# Mutating a nanobody against a ChsH2 OB-fold protein

The target was a ChsH2 C-terminal OB-fold domain-containing protein from a Gammaproteobacteria bacterium.

Target sequence: MYDKPLPVIDSDSRPYWDACKEGKLLIQYSKIADKYFFYPRPFVPGTGERDVEWVEASGEGTIYSYTVAERAGPAFQGDTPFIVAVIELKEGPRMLSNIRTDKPYDVKIGDKVKVYFDRVSDEVTLPKFDLV

Starting nanobody, numbered sequentially along the chain: QVQLQESGGGLVQAGDSLRLSCAASGRTFSDYLMGWFRQAPGKEREFVAASIIFSLYADSVKGRFTISRNNAKNTVYLQMNSLKPEDTAVYYCVAEDLDNIDGSFLLGGADYWGQGTQVTVSS

Modelled complex:
């Protein structure tokens, strides 16, 4: 039973969450800056320009950094040990997520990962990552 | 490049509520992961809550604490309900640049820290 906190969906993030429900990972792109970025925003980071558009990411990436959470409170008790990781997407942006693996202590920086989608409520589907 | 100022701490009784605020100045607030850590006397700093595209909470505060943010006002809030003596700690507002996440947050750190605000819960 899922009893972890759910996200607050707002106008900046609504397209992202809607796409997750369809099994798609969206990121944002600036044509002027020729850069991809994650974490939905109305302005391009660094420049303040409004040339922000949504694009589908490949869902491929590598582990940039991680930690293995060995202790958690009652709500996370069935989930330990679990991995919280910074994923560097093929497109360049980094995002926080979880890694699913049968061998959590064998995970290494640089390991290849692929997104999967974990439906956690009627309204929310979370992007998480499998080891490739 | 971002400066953080907490407010709203104080002395309360068990079962009471408090609302902490953190005002940020500097760069655009929407460029940051915002969160709260706390440190009780004689203990290490521990994660409390974070707000990015969704909210995360430590299990010890889940269901009692709510993080929220107002990007237009550059402010993040921590609503603390049903306070317990074990919630006594200095509460720190923290920030990490969303475009340069290096994993400091995962290791119990953050790029920017406020001065802290004391919350004391008497039994």
């Amino acid at each position: 039973m899922y009893d972890k906190p759910l996200p607050v969906i707002d106008s900046d993030s609504r397209p992202y969450w809607d796409a997750c429900k369809e099994g798609k990972l969206l990121i944002q792109y600036s044509k002027i800056a020729d850069k991809y970025f994650f974490y939905p925003r109305p302005f391009v980071p660094g420049t303040g320009e409004r040339d922000v558009e949504w694009v589908e990411a490949s869902g491929e990436g590598t582990i940039y950094s991680y930690t293995v959470a060995e202790r958690a409170g009652p709500a996370f008790q069935g989930d330990t040990p679990f991995i919280v990781a910074v994923i560097e997407l093929k497109e360049g942006p980094r995002m926080l997520s979880n890694i699913r693996t049968d061998k959590p202590y064998d995970v290494k920086i640089g390991d290849k990962v692929k997104v999967y989608f974990d439906r956690v409520s009627d309204e929310v589907t979370l992007p998480k990552f499998d080891l490739v | 490049q971002v400066q953080l100022q907490e407010s709203g701490g104080g002395l309360v009784q068990a079962g009471d509520s408090l609302r902490l605020s953190c005002a940020a100045s500097g760069r655009t607030f929407s460029d940051y992961l915002m969160g709260w850590f706390r440190q009780a006397p004689g203990k290490e700093r521990e994660f409390v809550a974070a707000s990015i595209i969704f909210s995360l909470y430590a299990d010890s505060v889940k269901g009692r604490f709510t993080i929220s943010r107002n990007n237009a006002k550059n402010t993040v809030y921590l609503q603390m309900n049903s306070l317990k003596p074990e919630d006594t700690a200095v509460y720190y507002c923290v920030a990490e640049d969303l475009d340069n996440i290096d994993g400091s947050f995962l290791l119990g750190g953050a790029d920017y820290w406020g001065q802290g605000t004391q919350v004391t819960v008497s039994s």

Every structure and change in binding described here was predicted by computation, and none was measured.

## The CDR loops

The first mutant, Y57→F/L98→F/I101→R/L106→Y, lowered computed binding. In the starting nanobody, Y57 had touched target P5, L98 and I101 had met target Y39, and L106 had rested on target T67, V84 and L96. The mutant could not be placed reliably. Arginine may have suited the nonpolar surroundings of I101 poorly, but no single mutation could be blamed.

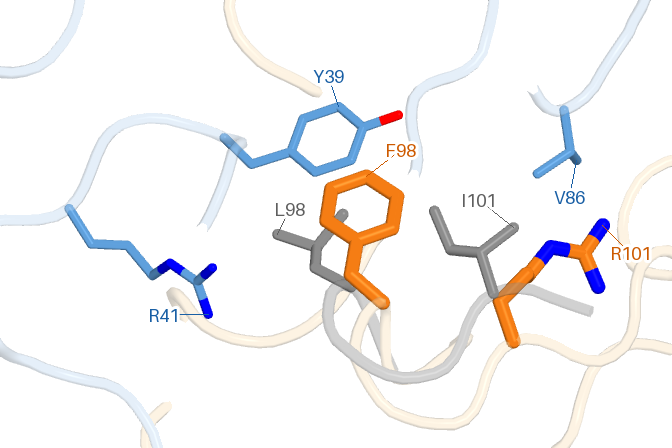
I101→R and L98→F overlaid on the earlier pose near target Y39, R41 and V86, with old side chains gray, new ones orange and target residues blue. Throughout, dashed lines are the polar contacts of just the one model drawn; the text counts only contacts that most of the models share.

With I52→V/I53→M/I101→L/G103→L, computed binding went up, and this mutant became the current lead. In CDR2, V52 still touched target Y39, and M53 kept the aromatic-rich patch of target Y16, W17, F38, Y39 and P40. In CDR3, L101 retained the backbone hydrogen bond to target R94. Where glycine had only grazed the surface, L103 lay against target S65, Y66, V84, A85 and V86 and made a backbone hydrogen bond to S65. That was a plausible source of the gain, although it was never tested alone.

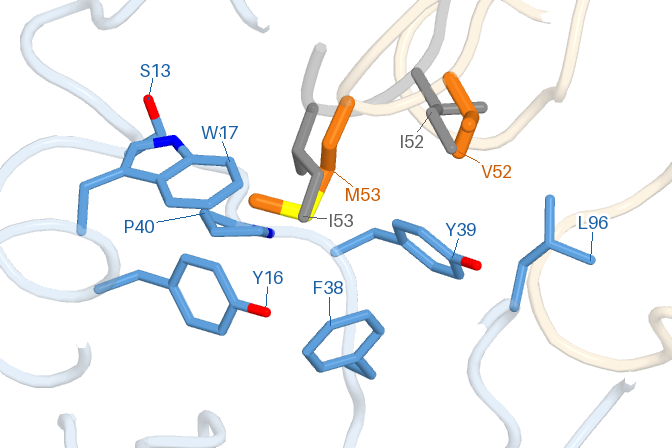
I53→M and I52→V beside target Y16, W17, F38, Y39 and P40.

Computed binding fell with F105→E, which left no dependable pose. This CDR3 phenylalanine had no persistent target contact at that stage, so the contacts did not explain the loss.

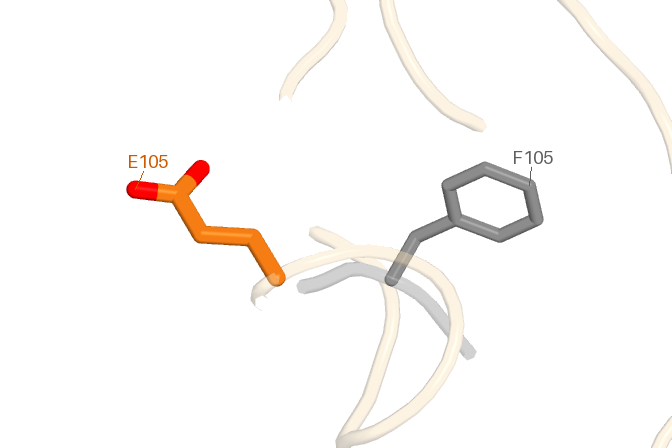
F105→E, with no target residue near enough to show.

S30→V/D102→P sent computed binding sharply down, again without a reliable pose. S30 in CDR1 had only brushed target R41, while D102 in CDR3 had leaned on target Y64. Proline restricts the backbone and may have distorted CDR3, but its effect was not separated from that of valine.

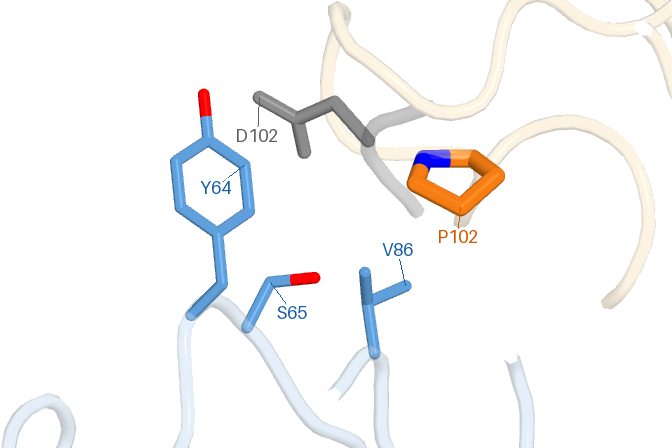
D102→P near target Y64, S65 and V86.

E96→Q left computed binding essentially unchanged and was not retained. Neither side chain at this CDR3 position engaged the target consistently, which suggested that the charge mattered little.

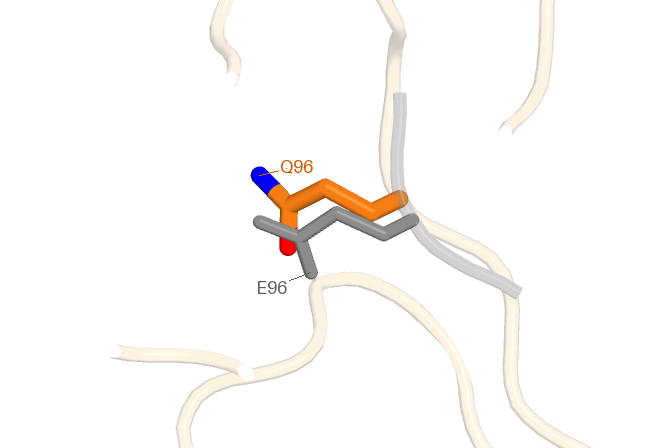
E96→Q, with no target residue within drawing range.

## The face formed by the target's strands

L56→F/L106→D raised computed binding and became the current lead. In CDR2, L56 had scarcely reached target L96, whereas F56 spread across target V84, L96, S97 and N98. Position 106 gave up a marginal contact with target T67. The pose also shifted, bringing framework F47 against target T67 and V84, and binder F54 against target L126. A broad ring probably suited these strands, though the mutations shared the credit.

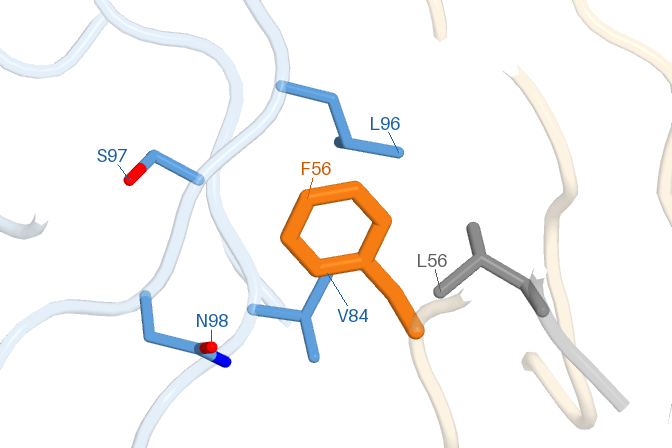
L56→F among target V84, L96, S97 and N98.

Computed binding rose again with L107→P, which was carried forward. Neither residue held a target contact, so the interface offered no direct explanation. Proline may have steadied CDR3 in a useful shape.

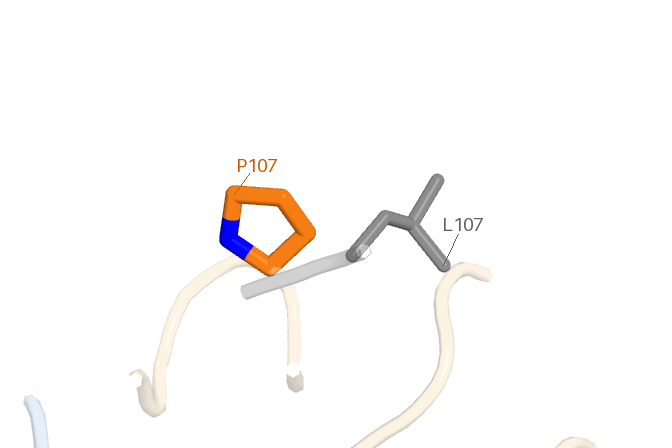
L107→P, with no target residue close enough to appear.

A large drop in computed binding followed F105→Y. In the current lead, F105 now lay across target S65, Y66, T67, V84 and V86. Tyrosine lost those contacts, and the backbone hydrogen bond from binder L103 to target S65 disappeared too. The site apparently had no room or polar partner for the added hydroxyl.

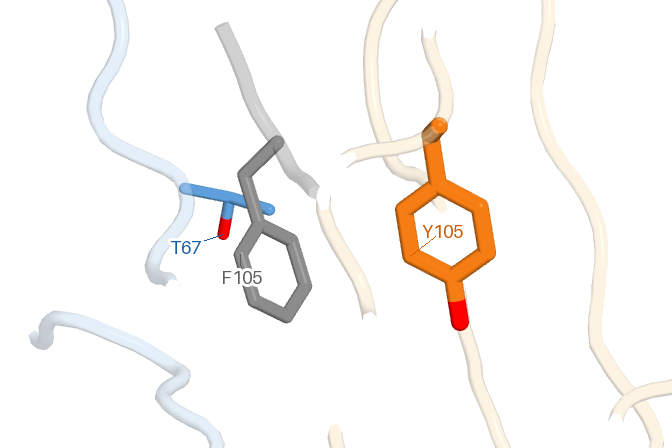
F105→Y near target T67, with the old binder overlaid on the new pose.

S55→L made no appreciable difference to computed binding and was set aside. Unlike serine, leucine at this CDR2 position reached target P5, but the extra contact with that loop evidently added little.

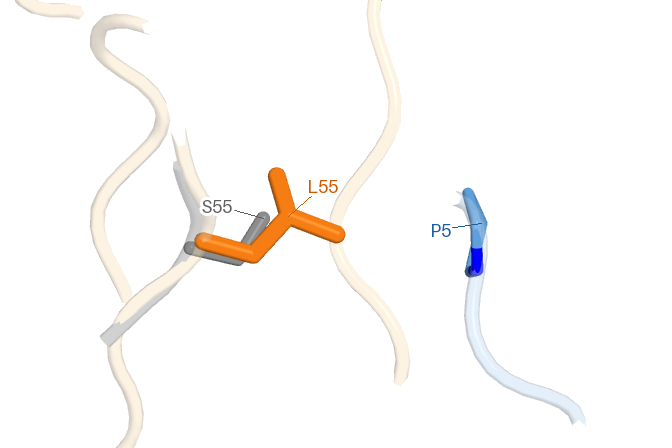
S55→L beside target P5.

Under F105→H, computed binding declined. The smaller, more polar ring failed to hold the strand contacts of phenylalanine. Glutamate, tyrosine and histidine had all fared worse, suggesting that this position favored a nonpolar ring.

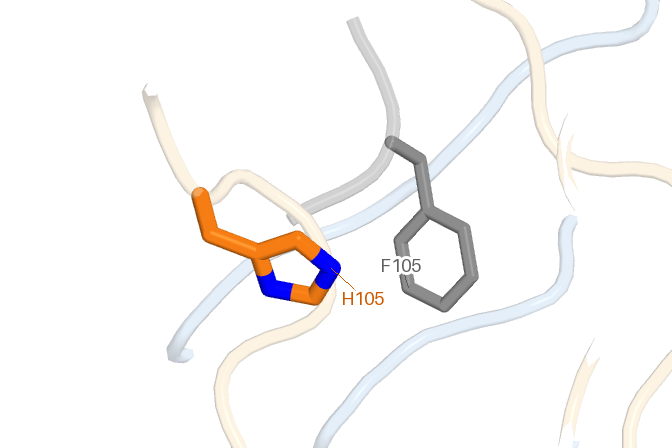
F105→H, with the old binder overlaid on the new pose and no target residue close enough to draw.

## The borders of the contact surface

Y57→N brought computed binding down. The CDR2 tyrosine had lightly touched target K4, P5 and V84, while asparagine only skimmed target F82. Such faint contacts explained little, although the ring may have helped support its own loop.

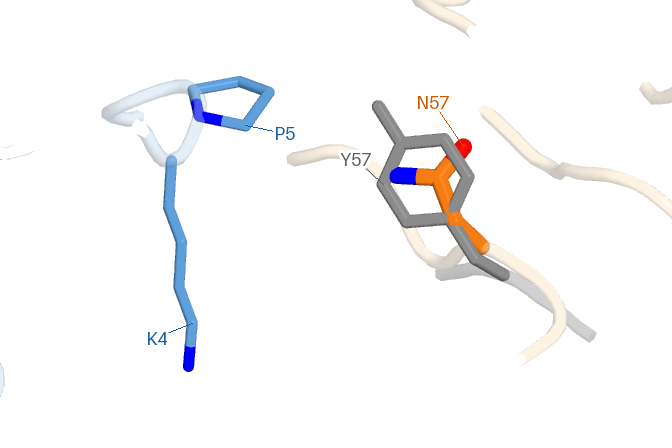
Y57→N near target K4 and P5.

Computed binding also decreased with L101→P. Proline preserved the backbone hydrogen bond and contact with target R94 but no longer reached target M95. The hydrogen bond alone therefore seemed insufficient, and leucine's reach or backbone freedom probably mattered.

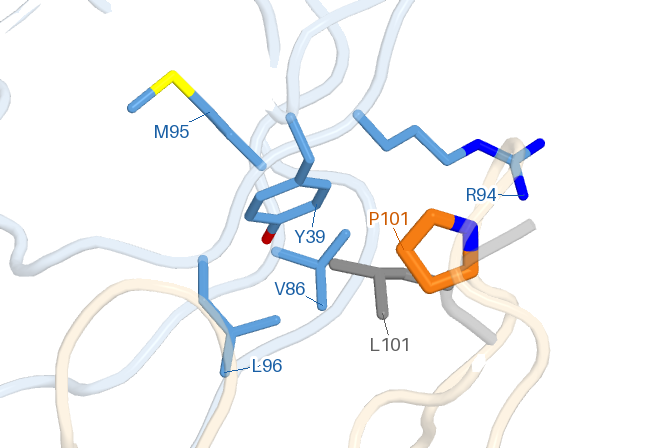
L101→P among target Y39, V86, R94, M95 and L96.

D106→W caused a steep fall in computed binding. In the current lead, aspartate sat against target V68, but the tryptophan mutant yielded no trustworthy pose. The bulky indole may have crowded CDR3 or its fit to the target.

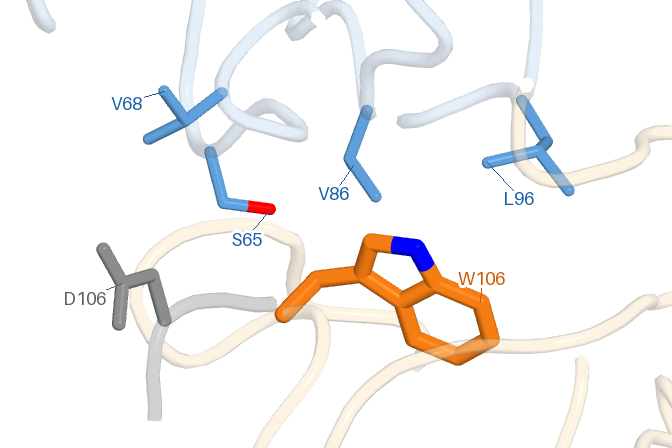
D106→W overlaid on the earlier pose near target S65, V68, V86 and L96.

D59→I increased computed binding and became the current lead. The CDR2 aspartate had made only glancing contact with target P81. Isoleucine nestled against target R71, A72 and F76, in a helical stretch, and the loop residue F82. A branched hydrocarbon likely matched these largely nonpolar surfaces better than a carboxylate, even with an arginine nearby.

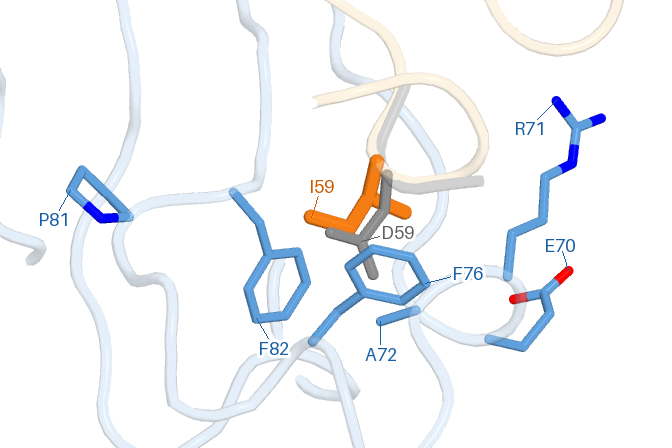
D59→I beside target R71, A72, F76, P81 and F82.

## Around target L96 and Y39

Computed binding dropped markedly with L33→G. The CDR1 leucine had rested on target L96, a contact that glycine could not supply. A new hydrogen bond from binder N100 to target R94 did not compensate. Removing the side chain may have left a gap or loosened the neighboring loops.

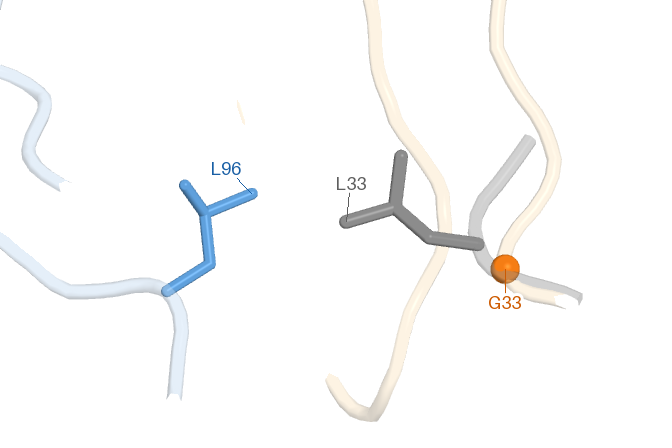
L33→G opposite target L96.

The CDR3 mutant L98→Y/L101→I/L103→I/S104→T took computed binding far down. Y98 still met target Y39, the backbone hydrogen bonds to target R94 and S65 survived, and T104 remained marginal. I101 exchanged target M95 for Y39 and V86. Elsewhere, binder M53 lost target F38, and binder I59 lost target A72. These modest shifts did not account for so large a loss, though the added β-branched residues may have strained the loop.

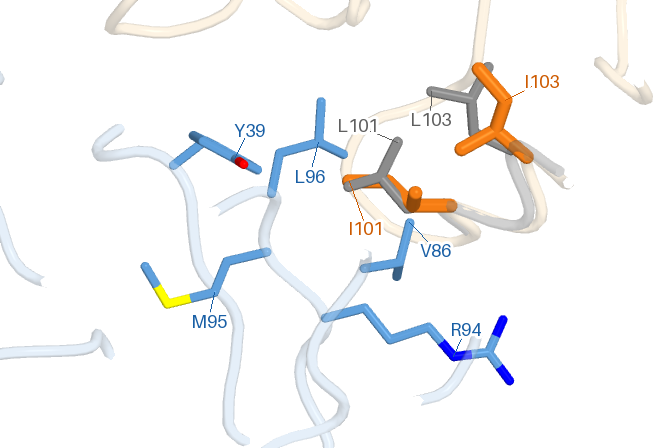
L101→I and L103→I near target Y39, V86, R94, M95 and L96.

L33→K cut computed binding heavily and gave no credible pose. Lysine put a charge where leucine had faced the nonpolar target L96. Taken with the glycine mutant, this suggested a need for hydrophobic bulk.

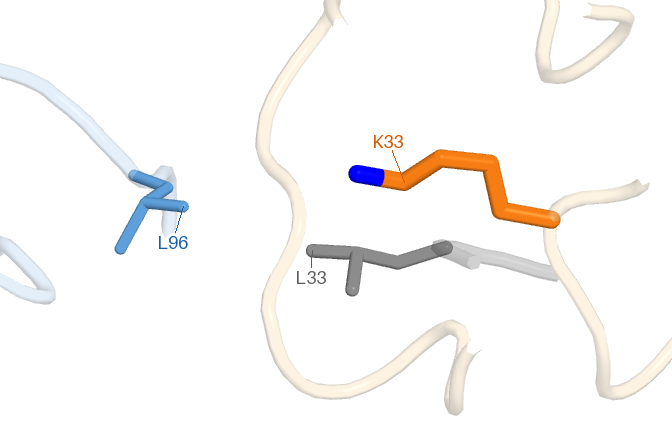
L33→K opposite target L96.

With F54→V, computed binding held about level, and the current lead was kept. Phenylalanine had touched target P7 and L126, while valine met target W17 instead. Binder L33 also lost its contact with target L96 at no evident net cost, hinting that L33 mattered partly through the nanobody's own structure.

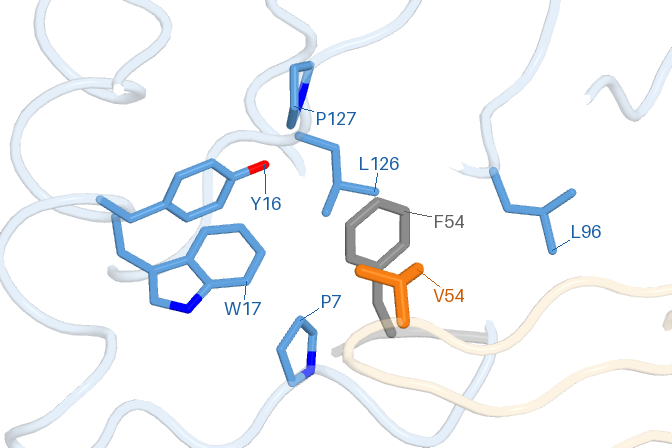
F54→V near target P7, Y16, W17 and L126.

## What the target favored

The best design carried I52→V/I53→M/L56→F/D59→I/I101→L/G103→L/L106→D/L107→P. Its computed binding was far above that of the starting nanobody, and its interface was modelled with confidence.

Final sequence: QVQLQESGGGLVQAGDSLRLSCAASGRTFSDYLMGWFRQAPGKEREFVAASVMFSFYAISVKGRFTISRNNAKNTVYLQMNSLKPEDTAVYYCVAEDLDNLDLSFDPGGADYWGQGTQVTVSS

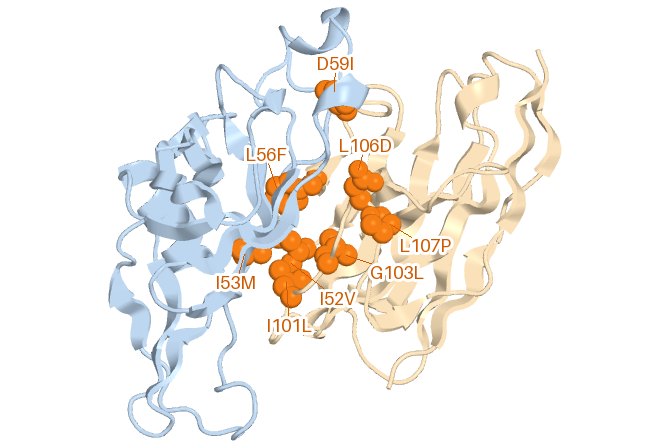
The final complex, with the target pale blue, the binder pale orange and side chains differing from the start shown as orange spheres.

The predictions favored nonpolar coverage of the target's strands around V84 and L96, supplied by binder L33, F47, F56 and F105. Single mutations most clearly supported leucine at binder position 33, phenylalanine at 105 and isoleucine at 59, the last against target A72, F76 and F82. Tyrosine at 57 and proline at 107 were also favored, for less evident reasons.

Binder M53 occupied the target's aromatic patch around W17 and Y39, with V52 and L98 also on Y39, while L101 and L103 made backbone hydrogen bonds to target R94 and S65. Binder D99 and E46 formed salt bridges with target R41 and R71, although neither was tested by mutation. Binder positions 54, 55 and 96 each tolerated the substitution tried.

The predictions argued against polar or charged groups at binder position 105, glycine or lysine at 33, proline at 101 and tryptophan at 106. Overall, they favored well-fitted hydrophobic side chains on a CDR3 that kept its backbone bonds to the target.